Mutating an antibody Fv against an EF-hand protein

The target was a calcium-binding protein of the EF-hand superfamily from Reichenbachiellaceae, possibly a single domain of a larger protein. Its site combined helical surface with neighboring loops, mixing hydrophobic and charged side chains.

Target sequence: MTDVQKQKITHFFNVLDNNGNGILEKDDFEMVGETMSDIIGLDDNSVVRLDLKLRAHRLFVQILKDIQKTEAELTLDEWIQFFDEVVLTKPNDYINQSATYIFSLFDQDMDGHIDEREYLDMFKAYGLYMSVAKKAFDMLDINGDGRISGGELVKAFEDFFLSPEEEAPGNWIFGDWRNR

Starting Fv: VH: DVQLQESGPSLVKPSQTLSLTCSVTGDSVDLDIWSWIRKFPGNRLEYMGYVNYEGEAGYNPSLKSRISITRDTSKNQYYLDLNSVTTEDTATYYCANAGPDYWGQGTLVTVSA VL: DIVLTQSPATLSVTPGNSVSLSCRASQSVGNYLHWYQQKSHESPRLLIKYASKSESGIPSRFSGSGSGTDFTLSINSVETEDFGMYFCQQLKGSPLTFGGGTKLEIK

The predicted pose of the binder on its target:
Amino acid sequence: MTDVQKQKITHFFNVLDNNGNGILEKDDFEMVGETMSDIIGLDDNSVVRLDLKLRAHRLFVQILKDIQKTEAELTLDEWIQFFDEVVLTKPNDYINQSATYIFSLFDQDMDGHIDEREYLDMFKAYGLYMSVAKKAFDMLDINGDGRISGGELVKAFEDFFLSPEEEAPGNWIFGDWRNR
Amino acid sequence: DVQLQESGPSLVKPSQTLSLTCSVTGDSVDLDIWSWIRKFPGNRLEYMGYVNYEGEAGYNPSLKSRISITRDTSKNQYYLDLNSVTTEDTATYYCANAGPDYWGQGTLVTVSA
Amino acid sequence: DIVLTQSPATLSVTPGNSVSLSCRASQSVGNYLHWYQQKSHESPRLLIKYASKSESGIPSRFSGSGSGTDFTLSINSVETEDFGMYFCQQLKGSPLTFGGGTKLEIK
């Protein structure tokens, strides 16, 4: 895994690490779904809210399983190990499934695109700084039509999580990835 | 493949507790949210409630304190208890996940004196 | 509770013809609406999720459309195995609710 790839994966680890303790727990994954639920306006007991929490839980459990860990926590080194040994090295669909799911959730009018407002809701769901949100959206809107297609979102997830290229447009999907 | 199978009595007397078991194969009970849904005569469907992957339950307010949904992860099963039944509780009872994407075959429970 | 009203209650059709089934919600559910088929003596089968997304293995003649309060399930060129009950279900509000169903029967 290149230094660029490691830096991006570390950035995302820090995005998820809500309390800044250097350890990801299931609550860190579930909090993303809870925040998305609040932004969407889902009731506390809605099945969609419960499903978002479940998907976060399943992802966390599957990551632990794929790196053969029994303790319910992930250090930064283990996070990097997961990407180096599983995501980049073995056949899997982690990135594509995650991008496709997020796209489906935020494309509420089913027109096949996410507008800037819907993208900002995704930015908020991950707890990202809104000051860079416009630049991030512009980098992802490759054809300049003011909207992000499902394919552009998948490409952005692939750029961020998989590409070694320092200048890939999708590198901005989770904000300024070079910001420690 | 995920399979769900309901088991329990087909006949229950009024005022008794209706108890059903759902056996899950092909998936783990602690990795999904599991529901009970019933279909009344006349084809009306009612979502009864769920138990989640942490053992927490949520219920349809129409069933209030009569309902309990629990699970046993060692047996890979979850359960419905419906207290103080009346003839109006006669229905086909389905276990399902929360989507629901997977449904059991359903079991008819008749409440009759 | 969010009420889902399905119409018509019964729809008679000759195989080969196309039909549309309506589901109307008492308040907006966004795209949080599923469609189910239930044939006699079978469990419900998920056809369409989130208003318009076909479940894996569902024939392409089934399609869903709509958002907010008005939703449609379309069946192009109905086949004999399509007869049965069709239910819509919302999952935005709590509790989950189902429509009263549309019976699709042979004319």

All structures were modeled, and every outcome was a prediction from those models rather than a measurement. H: and L: mark the antibody's heavy and light chains, each numbered sequentially, and unprefixed residues belong to the target. Each candidate was built on and compared with the parent sequence, the best design up to that point.

The first candidate, H:Y53S + L:K53Y, scored far below the parent sequence. In CDR-H2, H:Tyr53 had hydrogen-bonded to Glu30 and rested against Lys53, Leu54 and His57, while L:Lys53 in CDR-L2 had touched Ser104 and Met110. Serine is probably too small to cover that helical patch, but no reliable pose emerged to confirm this.

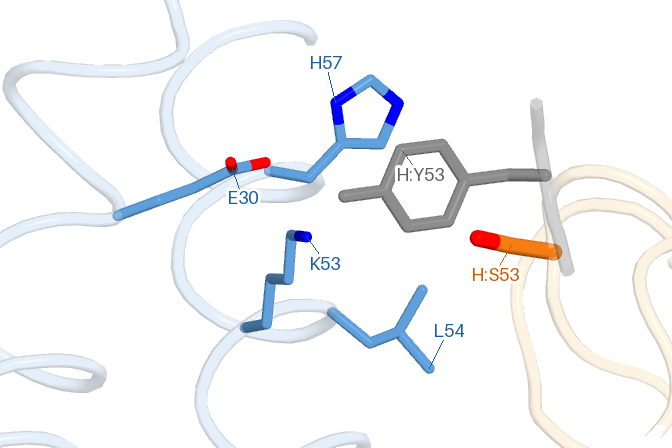
H:Y53S near Glu30, Lys53, Leu54 and His57, with the old side chain gray, the new one orange and target residues blue. The close-ups each come from a single predicted structure, whose polar contacts are dashed; the text counts only contacts that most of the models share.

H:Y53M + L:K92L + L:G93A also scored far lower and could not be placed with confidence. The two CDR-L3 residues had only grazed the target, so losing the flat ring of H:Tyr53 was a plausible cause, though not an isolated one.

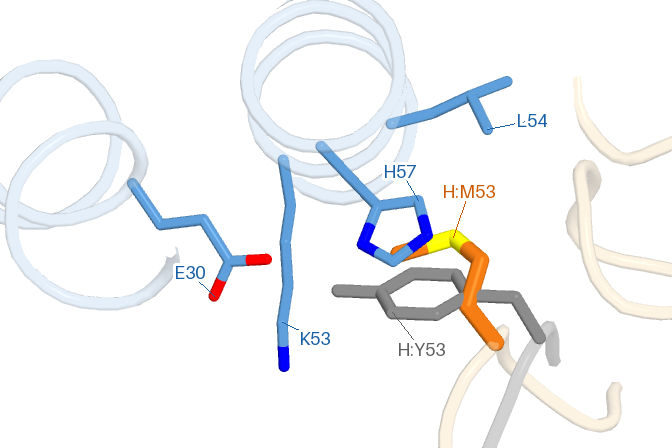
H:Y53M beside Glu30, Lys53, Leu54 and His57.

With H:Y53R + L:Y32R + L:Y50I, predicted affinity was far lower, again without a dependable pose. L:Tyr32 in CDR-L1 had lain against Ile40, Leu42 and Val48, a hydrophobic patch likely to suit arginine poorly. L:Tyr50 in CDR-L2 had merely brushed Met110.

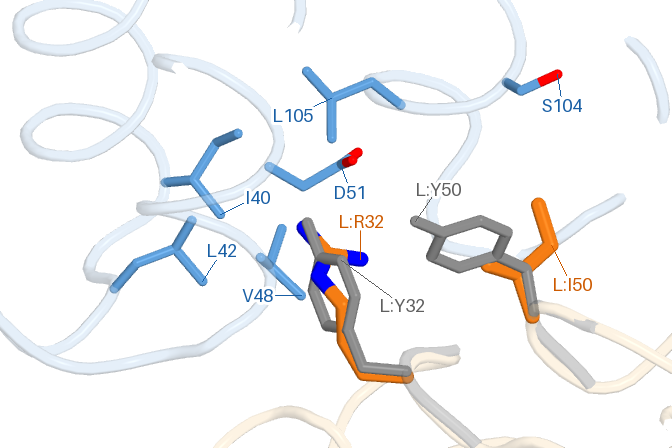
L:Y32R and L:Y50I laid onto the earlier pose, with Ile40, Leu42, Val48, Asp51, Ser104 and Leu105.

H:D32G + L:N31K scored above the parent sequence and replaced it. Glycine in CDR-H1 gave up a salt bridge to Arg58, while L:Lys31 in CDR-L1 kept the contact with Met110. Elsewhere, H:Leu31 reached Val61, L:Tyr50 settled against Met110 and H:Glu54 no longer crowded the like-charged Glu30, although L:Lys53 and L:Ser94 lost contacts. Lysine may have suited the acidic loop around Met110, but neither mutation was tested alone.

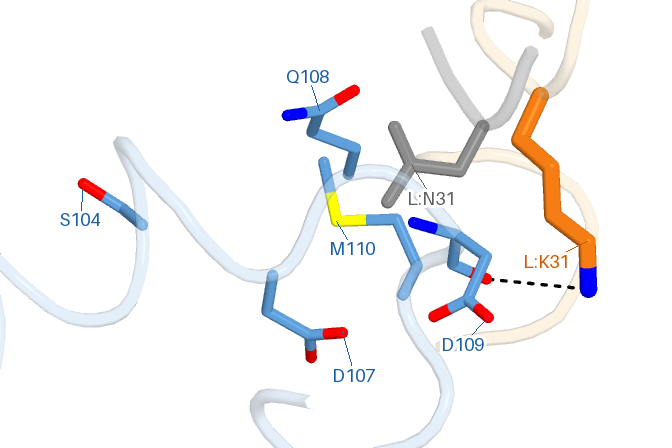
L:N31K with Ser104, Asp107, Gln108, Asp109 and Met110.

Predicted affinity was lower for H:Y53F + L:L96R. Phenylalanine kept the ring contacts but lacked the hydroxyl that had bonded to Glu30. L:Arg96 in CDR-L3 still touched Val47, possibly at the cost of placing a charge against a hydrophobic side chain. The contacts of H:Leu31 with Val61 and L:Leu91 with Val48 also disappeared.

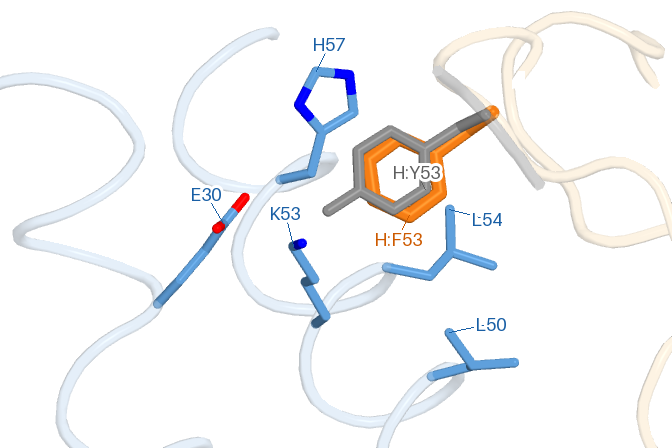
H:Y53F with Glu30, Leu50, Lys53, Leu54 and His57.

H:Y53F + L:K31R + L:Y32E scored below the parent sequence. The bond to Glu30 was again missing, while L:Arg31 gained a hydrogen bond to the Asp109 backbone. L:Glu32 scarcely reached Val48, which the tyrosine had covered, so lost hydrophobic packing may have outweighed the new bond.

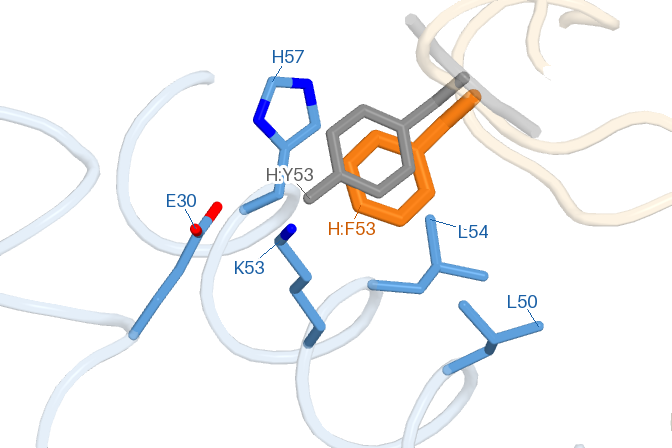
H:Y53F among Glu30, Leu50, Lys53, Leu54 and His57.

For L:G30R + L:K92Y + L:L96V, predicted affinity was higher, and this candidate became the parent sequence. L:Arg30 in CDR-L1 reached Ile40, where glycine had made no lasting contact. L:Tyr92 turned a glancing approach into packing against Ile40 and Leu42, with a hydrogen bond to the Ile40 backbone. L:Val96 stayed on Val47, joined by L:Leu91, and L:Ser94 bonded to Asp43. Fuller coverage of the hydrophobic patch probably helped, though the credit belonged to the set.

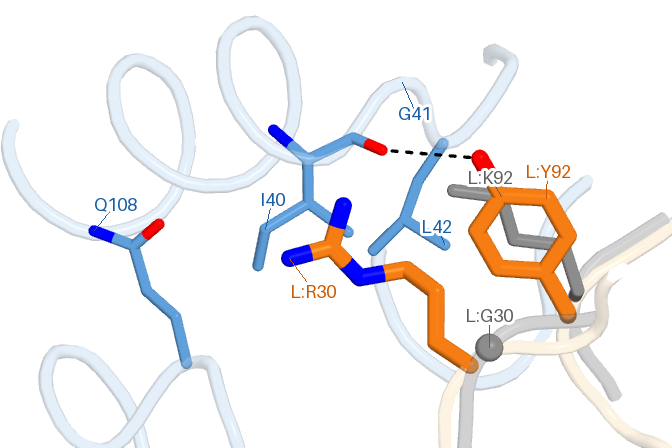
L:K92Y and L:G30R with Ile40, Gly41, Leu42 and Gln108.

H:A98L + L:Y50L + L:S94A scored about level with the parent sequence, which was retained. In CDR-H3, H:Leu98 filled space against Val47, Leu50 and Asp51 that alanine had left largely open. However, L:Leu50 nearly lost touch with Met110, and L:Ala94 gave up hydrogen bonds to Asp43 and the backbone of Asn45 and Ser46. Gains and losses may have canceled.

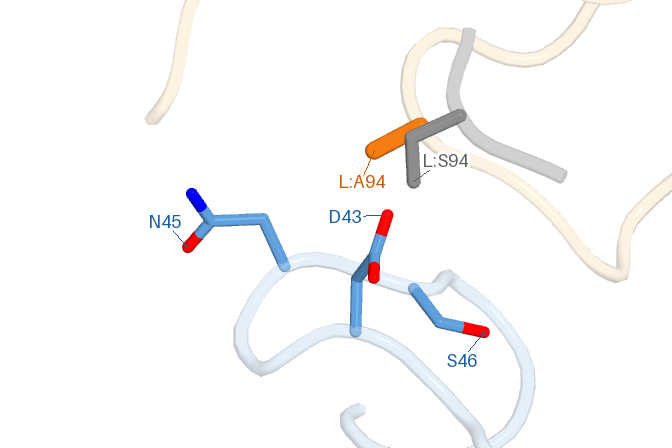
L:S94A beside Asp43, Asn45 and Ser46.

H:Y53F + H:G99F left predicted affinity essentially unchanged and was not kept. In this parent sequence H:Tyr53 no longer bonded to Glu30, so phenylalanine reproduced its contacts. H:Phe99 in CDR-H3 newly touched Asp51, a charged partner that probably offered a ring little.

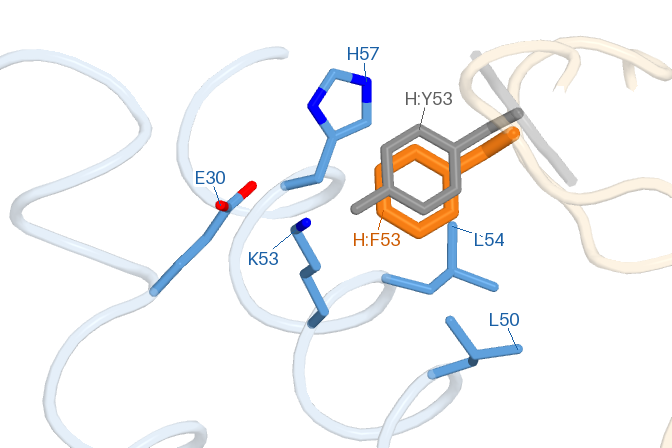
H:Y53F near Glu30, Leu50, Lys53, Leu54 and His57.

H:Y53F + L:S94A likewise scored on a par with the parent sequence. The ring stayed on its helix, and alanine still met Asn45 without the serine's hydrogen bonds. Those bonds apparently added little, perhaps because water could satisfy the same groups.

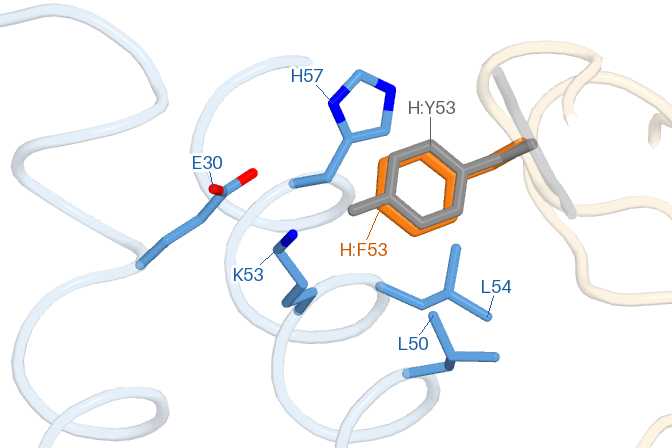
H:Y53F shown with Glu30, Leu50, Lys53, Leu54 and His57.

L:Y32G + L:L91I scored below the parent sequence. Isoleucine in CDR-L3 preserved the contacts with Val47 and Val48, but glycine abandoned those L:Tyr32 had made with Ile40, Val48 and Met110. L:Ser94 also lost its bonds to the target backbone. The missing ring was the likeliest cause.

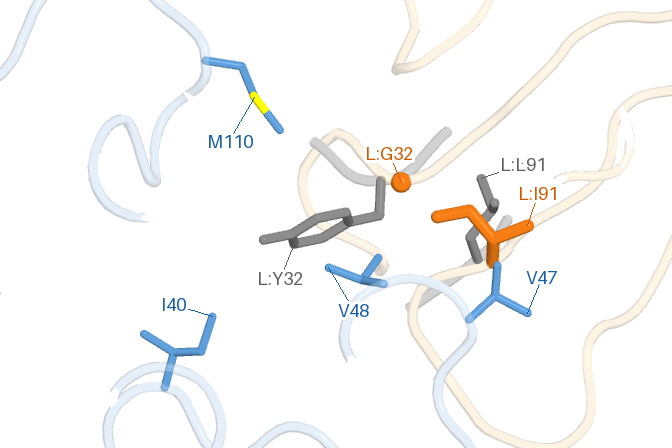
L:L91I and L:Y32G with Ile40, Val47, Val48 and Met110.

Predicted affinity hardly moved with H:Y53F + L:K53T, and the parent sequence stayed. Phenylalanine again matched the tyrosine's packing, and H:Glu54 gained a salt bridge to the target's Lys53. L:Lys53 had by then only skimmed Asp107, so threonine's lack of contact probably cost little.

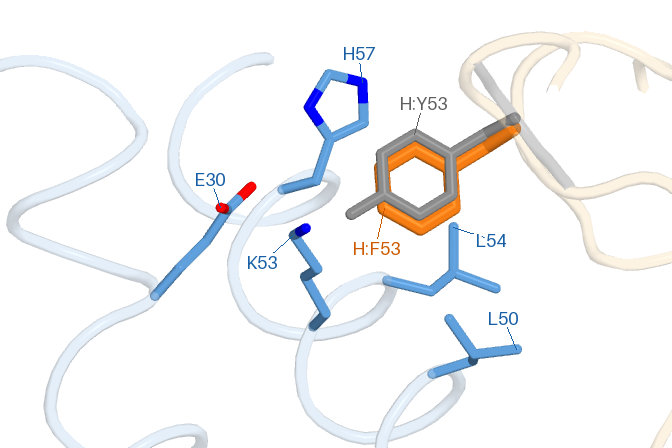
H:Y53F alongside Glu30, Leu50, Lys53, Leu54 and His57.

H:L31H + H:I33V + L:Y32W gave a lower predicted affinity. In CDR-H1, H:His31 kept the backbone hydrogen bond to Arg58 and added contacts with His57 and Val61, while H:Val33 remained against Leu50 and Leu54. L:Trp32 touched the same residues as tyrosine. These contacts did not explain the decline.

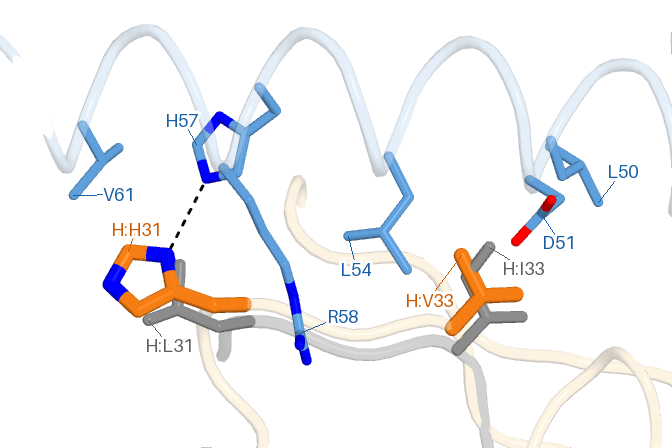
H:L31H and H:I33V with Leu50, Asp51, Leu54, His57, Arg58 and Val61.

L:R30N + L:S52P scored much like the parent sequence and was not adopted. Asparagine loosened the contact with Ile40, while proline in CDR-L2 pressed on Met110, which serine had only brushed. Either both changes were minor or they offset each other.

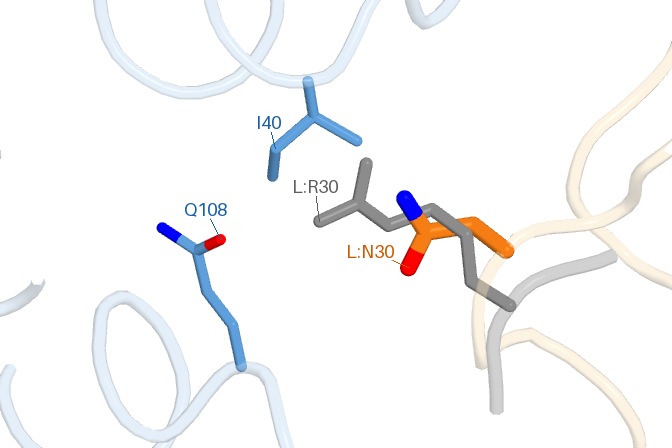
L:R30N near Ile40 and Gln108.

The best design overall was therefore the seventh candidate, carrying H:D32G + L:G30R + L:N31K + L:K92Y + L:L96V. It scored above the starting Fv, and its predicted interface was moderately confident.

Final Fv: VH: DVQLQESGPSLVKPSQTLSLTCSVTGDSVDLGIWSWIRKFPGNRLEYMGYVNYEGEAGYNPSLKSRISITRDTSKNQYYLDLNSVTTEDTATYYCANAGPDYWGQGTLVTVSA VL: DIVLTQSPATLSVTPGNSVSLSCRASQSVRKYLHWYQQKSHESPRLLIKYASKSESGIPSRFSGSGSGTDFTLSINSVETEDFGMYFCQQLYGSPVTFGGGTKLEIK

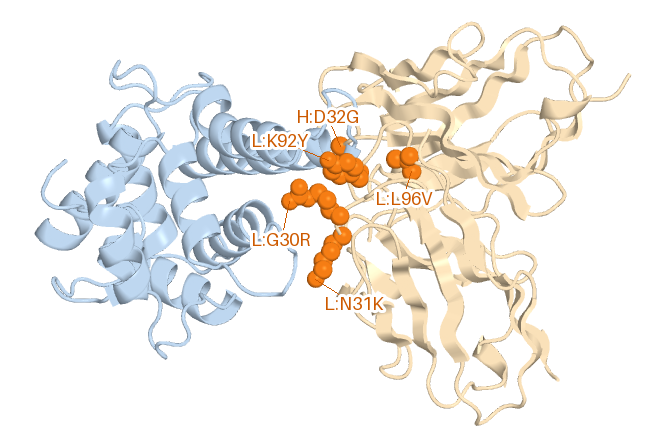
The whole final complex, with the target pale blue, the binder pale orange and side chains that differ from the start as orange spheres.

For this target, the predictions favored aromatic cover on both the helical face and the patch around Ile40. Position H:53 suited tyrosine or, in the later background, phenylalanine against Lys53, Leu54 and His57, with H:Ile33 and H:Tyr50 nearby on Leu50. The light chain fared best with tyrosines at L:32 and L:92 spanning Ile40, Leu42, Val48 and Met110, and aliphatic side chains at L:91 and L:96 on Val47. Around this core, the final model placed L:Lys31 by Asp109 and Met110, H:Asp27 by Arg58 and H:Glu54 by Lys26. Positions L:30, L:53 and L:94 appeared more forgiving.

The predictions argued against a nonaromatic residue at H:53, any of the tested replacements for L:Tyr32, and arginine at L:96, although each was tried only alongside other mutations. Extra contacts alone did not reliably raise predicted affinity.